Student: The target is 5-formyltetrahydrofolate cyclo-ligase, or one domain of it: MENDKITDVSIYIAGLQATYRPAPDARHTTHWFSTDEVYTAIKNLDPSASITKEQVFLAMIDAGFKFQNRPGASGCDFRWMLQERNQ

The starting minibinder is: SDFLERIQSEAAELFRRAVEGGLTVEEVEEIIEELEDLLEEAEEAGDIQAVAFVKEVISLARDHLERKKAAEAAQ

Where do they meet?

Tutor: On a mostly helical patch, where the target's nonpolar Phe57, Leu58, Ile61 and Phe67 lie alongside its acidic Glu54 and Asp62. The binder's first helix contributes Phe15, Arg16 and Val19, and its third contributes Gln49, Phe53, Glu56, Val57, Leu60, His64 and Arg67. All structures and binding effects here are computed, not measured. Each design is compared with the template, the best one so far.

Student: Gain, loss or no change from mutating the binder's Glu56 to Ser?

Tutor: A predicted loss. Glu56 lies against the target's Phe57 and Phe67, whereas serine only grazes Phe67. It is probably too short to cover those rings.

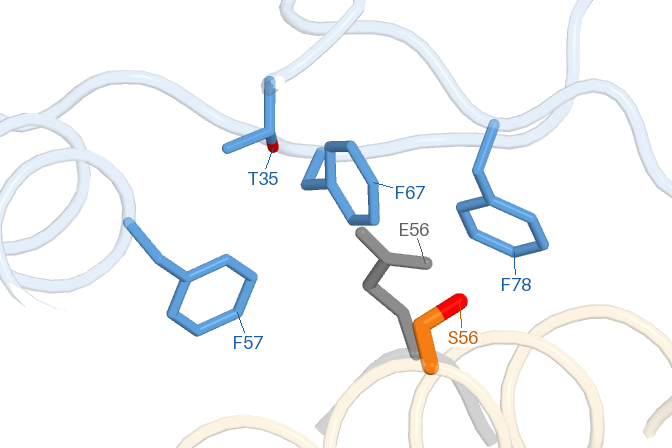
Glu56 to Ser near target Thr35, Phe57, Phe67 and Phe78, with the old side chain gray, the new one orange and target residues blue. The close-ups each come from a single predicted structure, whose polar contacts are dashed; the discussion ignores those that don't recur across predictions.

Student: After Glu56 to Arg, does the binder attach better than before?

Tutor: No, it is predicted to attach far less well. No reliable bound arrangement emerges, so there are no new contacts to inspect. The reversed charge or extra bulk may be responsible.

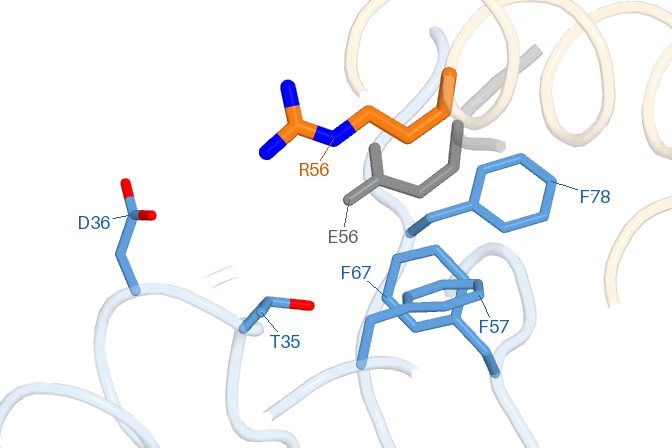
Glu56 to Arg, with target Thr35, Asp36, Phe57, Phe67 and Phe78.

Student: Tag Arg16 to Glu, in the first helix, as better, worse or a tie.

Tutor: Worse, by prediction. Arg16 rests on the target's Leu58 and forms a salt bridge with its Asp62. The mutant's placement is uncertain, but an acid facing Asp62 would plausibly turn attraction into repulsion.

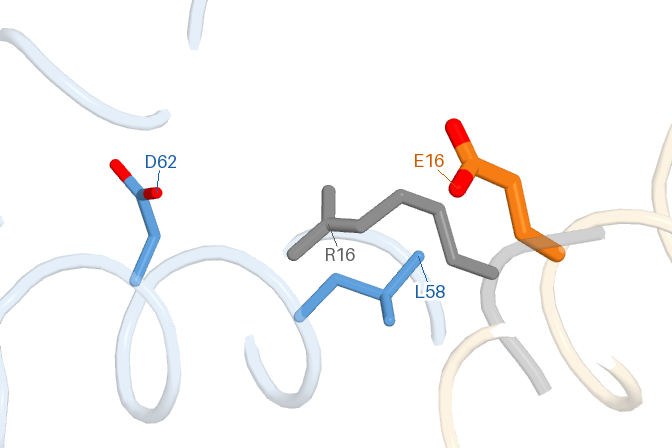
Arg16 to Glu, with target Leu58 and Asp62.

Student: Is Arg16 to Asp expected to enhance or reduce affinity?

Tutor: It is expected to reduce it. Again the complex cannot be modelled with confidence. Like glutamate, aspartate cannot replace the salt bridge to target Asp62, and it offers little carbon chain to lay against Leu58.

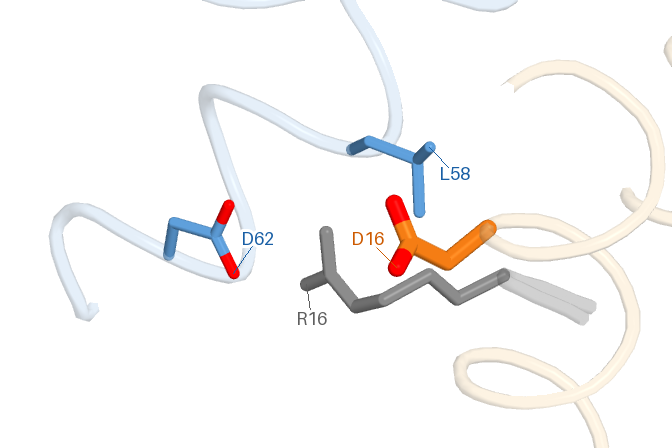
Arg16 to Asp, beside target Leu58 and Asp62.

Student: Is Leu60 to Met, in the third helix, deleterious to binding?

Tutor: No, it is predicted to be about neutral. Methionine, nonpolar and similar in size, sits against the target's Phe57 as leucine does. Binder Gln49 gains a hydrogen bond to target Gln68, but without a clear benefit, so the template keeps Leu60.

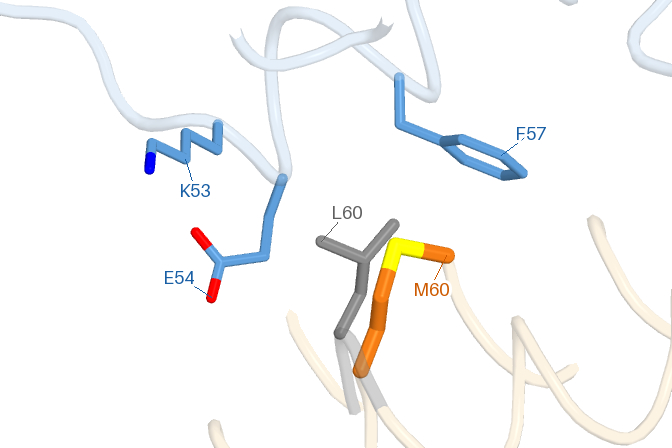
Leu60 to Met, with target Lys53, Glu54 and Phe57.

Student: Could Arg16 to Lys weaken the interaction?

Tutor: Yes, it is predicted to. Lysine keeps both the contact with target Leu58 and the salt bridge to Asp62, so the contacts do not explain the loss. Arginine's broad, flat charged group may simply fit better.

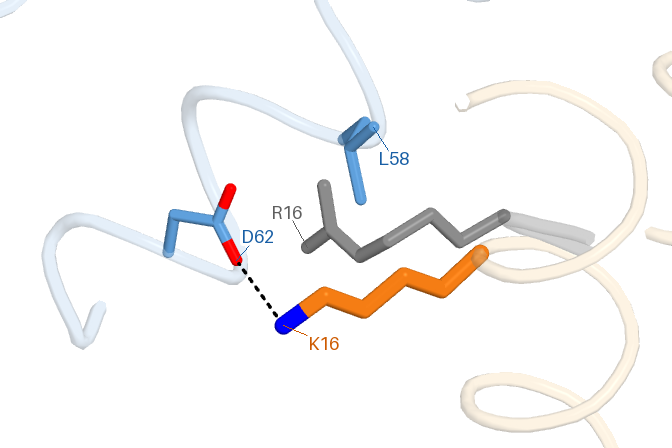
Arg16 to Lys, near target Leu58 and Asp62.

Student: Gain, loss or no change from Glu20 to Tyr, in the first helix?

Tutor: A large predicted gain. Glu20 has no consistent contact with the target, while tyrosine settles against its Gln55 and Leu58, probably extending the buried surface with its ring. The target's Glu54 also picks up packing from binder Leu60 and a hydrogen bond from binder His64. Tyr20 joins the template.

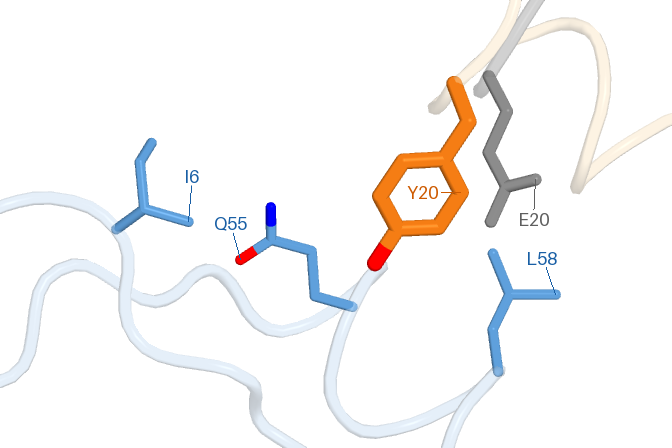
Glu20 to Tyr, with target Ile6, Gln55 and Leu58.

Student: Does this template attach better after Glu56 to Leu?

Tutor: No, far less well in the prediction. In this template Glu56 hydrogen-bonds to the target's Thr35 as well as touching Phe57 and Phe67. The leucine design has no dependable placement, but its side chain cannot make that bond, which may account for the loss.

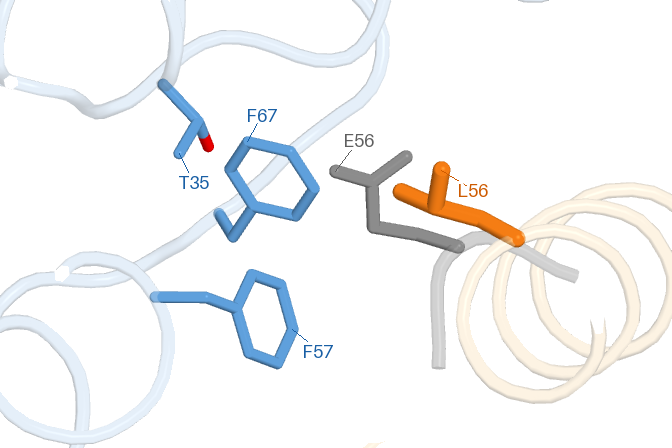
Glu56 to Leu, with target Thr35, Phe57 and Phe67.

Student: With Tyr20 present, is Glu56 to Arg better, worse or a tie?

Tutor: Computed to be far worse. Arginine retains the target's Phe67 but gives up Phe57 and the bond to Thr35. Binder Leu60 also leaves target Lys53 and Glu54, and binder His64 loses its hydrogen bond to Glu54, suggesting a disturbance along the third helix.

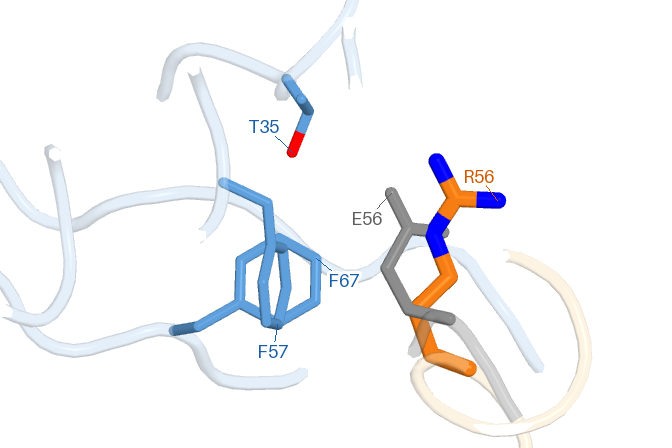
Glu56 to Arg, beside target Thr35, Phe57 and Phe67.

Student: Should Tyr20 to Gln be affinity-enhancing or affinity-reducing?

Tutor: It is expected to be strongly reducing. Glutamine finds no lasting contact in place of the ring's packing against target Gln55 and Leu58. Binder Val19 also loses target Leu58, and binder Leu60 loses target Lys53 and Glu54. Tyrosine's benefit therefore seems to go beyond removing the original negative charge.

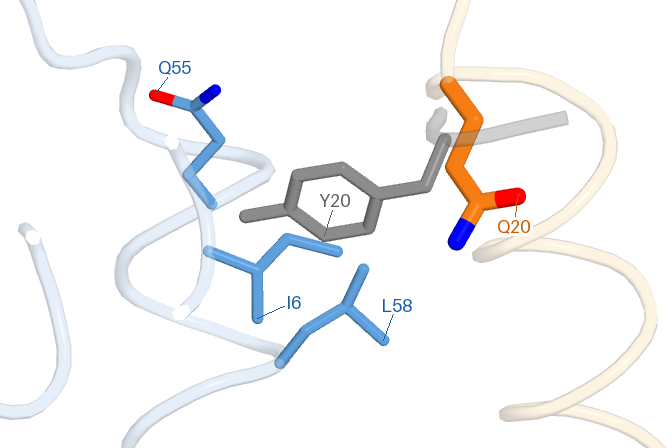
Tyr20 to Gln, with target Ile6, Gln55 and Leu58.

Student: Is Gln49 to Thr, early in the third helix, deleterious?

Tutor: No, it is predicted to be advantageous. Gln49 touches the target's Gln68 and hydrogen-bonds to the backbone of Asn69. Threonine instead hydrogen-bonds to Gln68 and leans on target Phe78. Its hydroxyl and methyl groups may suit this mixed polar and aromatic edge. Thr49 is carried forward.

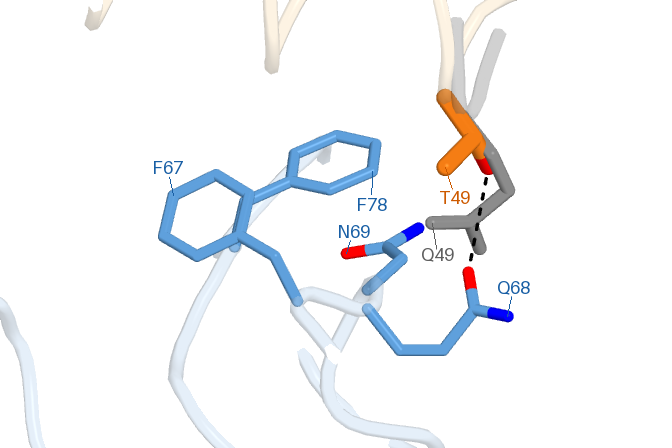
Gln49 to Thr, with target Phe67, Gln68, Asn69 and Phe78.

Student: Could Ala52 to Gly, a turn further along, weaken the interaction?

Tutor: Unlikely; the prediction is that it strengthens it. Ala52 presses on the target's Phe78, while glycine only brushes Phe67 and Phe78, and binder Thr49 loses its Phe78 contact. Reduced packing does not explain a gain, and glycine usually destabilizes helices, though removing the methyl might ease crowding. Gly52 enters the template.

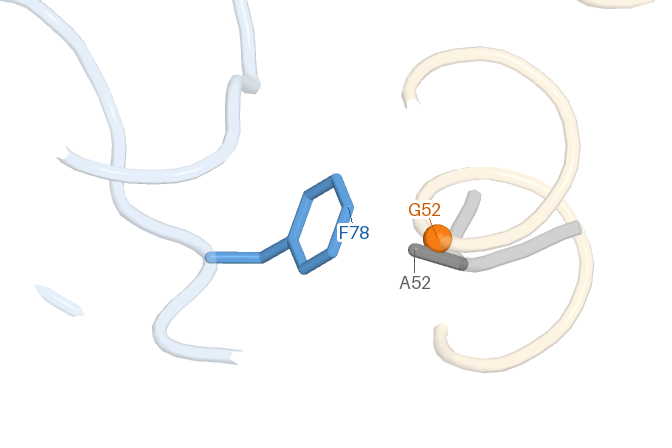
Ala52 to Gly, beside target Phe78.

Student: Gain, loss or no change from Leu60 to Trp?

Tutor: A large computed loss. Leu60 fits against the target's Lys53, Glu54 and Phe57, and tryptophan trades Phe57 for Thr35. Binder Glu56 loses Thr35 and Phe57, and binder Phe53 loses target Ile61, although Thr49 regains target Phe78. The bulky ring probably displaces its neighbours.

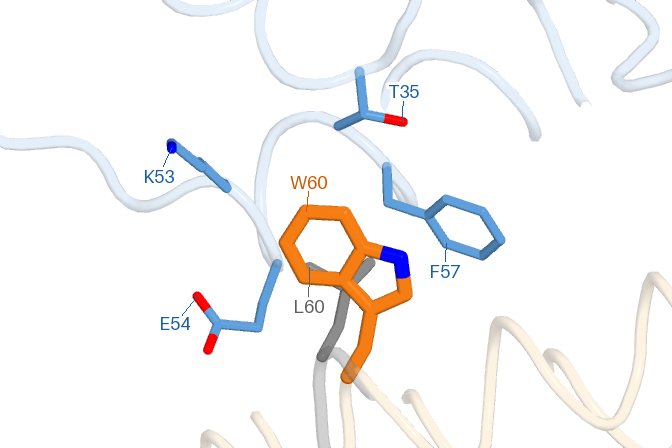
Leu60 to Trp, with target Thr35, Lys53, Glu54 and Phe57.

Student: Does the binder hold on better after Tyr20 to Lys?

Tutor: No, its predicted hold is much weaker. Lysine fails to settle on target Gln55 and Leu58, while binder Val19 loses Leu58 and binder Leu60 loses target Glu54. Acidic, neutral and basic flexible chains all fall short here, which points to the ring as the useful feature.

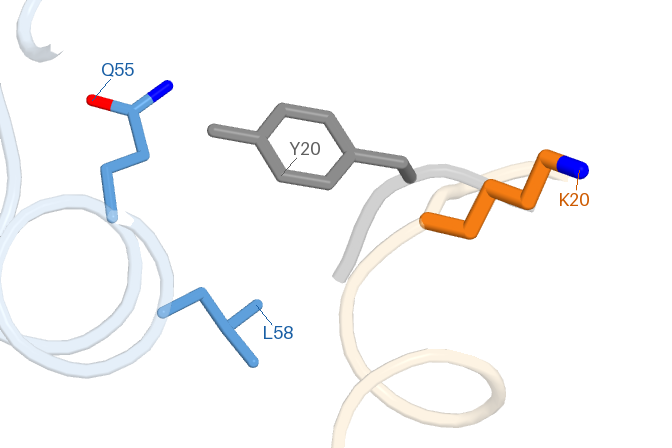
Tyr20 to Lys, near target Gln55 and Leu58.

Student: How would you tag Glu56 to Ile: better, worse or tie?

Tutor: Far worse, as modelled. Isoleucine touches the target's Phe67 and Phe78 but misses Phe57 and cannot bond to Thr35. Binder Thr49 regains Phe78, yet binder Phe53 loses target Ile61, and binder Leu60 loses target Lys53 and Glu54. Nonpolar bulk apparently cannot replace glutamate's reach and polar tip.

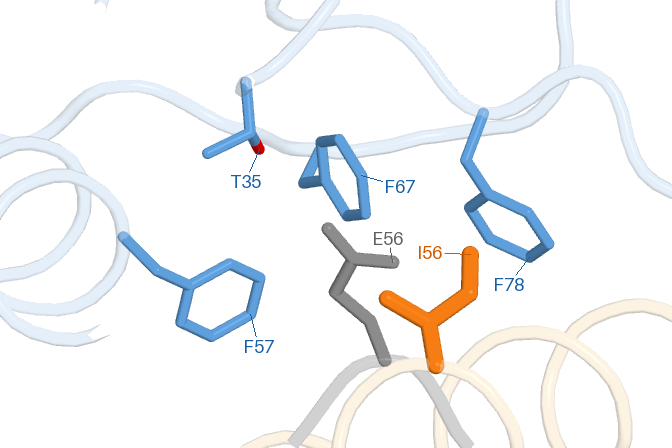
Glu56 to Ile, with target Thr35, Phe57, Phe67 and Phe78.

Student: Is Leu60 to Phe expected to raise or lower affinity?

Tutor: It is expected to lower it sharply. Phenylalanine keeps the target's Phe57 and reaches Thr35, but lets go of Lys53 and Glu54. With methionine tolerated earlier and both aromatics disfavored, this spot seems to suit a medium-sized nonpolar chain.

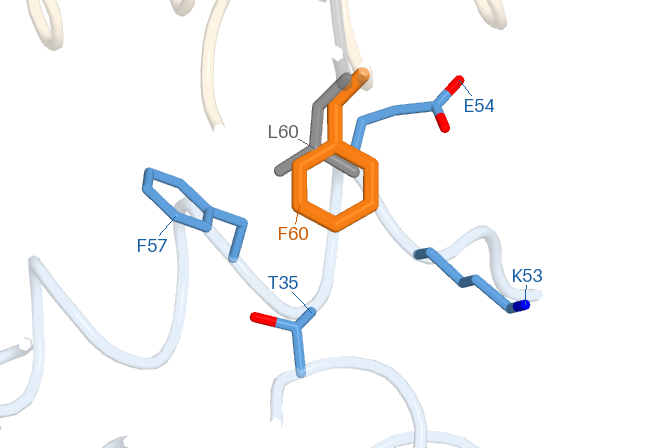
Leu60 to Phe, beside target Thr35, Lys53, Glu54 and Phe57.

Student: Is His64 to Tyr, later in the third helix, deleterious to binding?

Tutor: Yes, severely so in the prediction. Both rings touch the target's Glu54, but only histidine hydrogen-bonds to it. Binder Val19 also loses target Glu54 and Leu58, and binder Tyr20 loses target Gln55. The longer side chain may misplace its donor group and unsettle the first helix's fit.

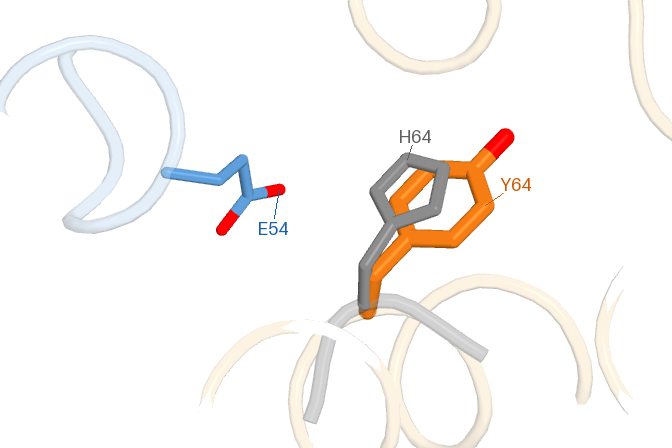
His64 to Tyr, beside target Glu54.

Student: Could the binder's Val57 to Lys weaken the interaction?

Tutor: Yes, it is predicted to weaken it greatly. This third-helix valine sits against the target's Phe57. The lysine design yields no trustworthy arrangement, but burying a long, charged chain in that nonpolar spot is probably costly.

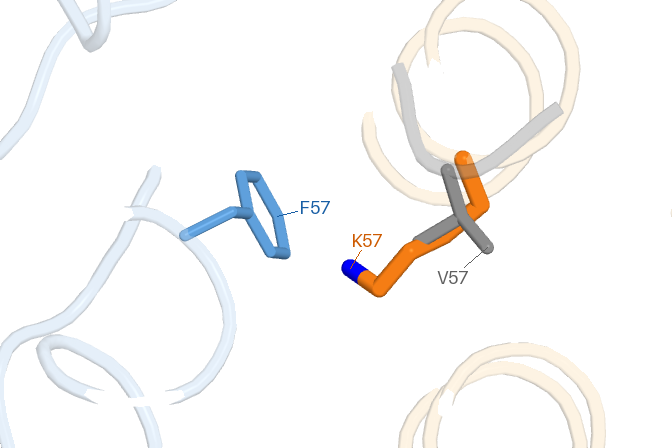
Binder Val57 to Lys, beside target Phe57.

Student: Which design is best overall?

Tutor: The one combining Glu20 to Tyr, Gln49 to Thr and Ala52 to Gly. It is predicted to bind far better than the start, with a confidently modelled interface.

Its sequence is: SDFLERIQSEAAELFRRAVYGGLTVEEVEEIIEELEDLLEEAEEAGDITAVGFVKEVISLARDHLERKKAAEAAQ

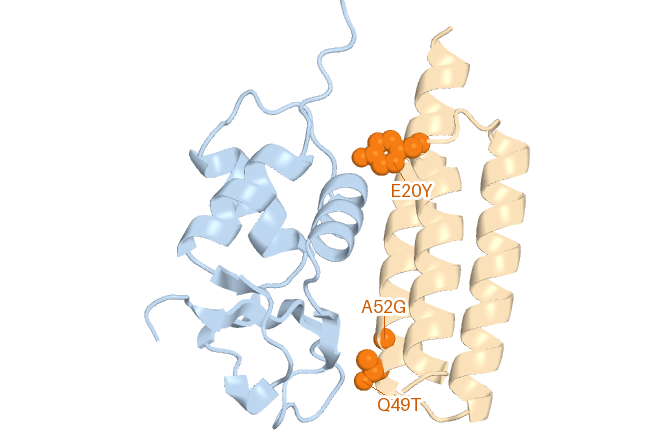
The whole final complex, with the target pale blue, the binder pale orange and side chains that differ from the start as orange spheres.

Student: What does this target want from a binder?

Tutor: The predictions favor nonpolar cover for the target's Phe57 and Leu58. The binder's Phe15, Val19, Phe53, Val57 and Leu60 provide it, though the first three are not varied here, and Tyr20 extends it to target Gln55. Around that core, they favor specific polar partners: binder Glu56 for target Thr35, binder Arg16 for target Asp62, and binder His64, alongside the unvaried Arg67, for target Glu54. The smaller Thr49 and Gly52 are preferred at the edge, although neither is a main contact in the final complex.

On the binder, the predictions argue against acids or even lysine at 16, flexible polar chains at 20, lysine at 57, aromatic rings at 60 and tyrosine at 64. At 56, they favor glutamate over every small, nonpolar or positive replacement tried.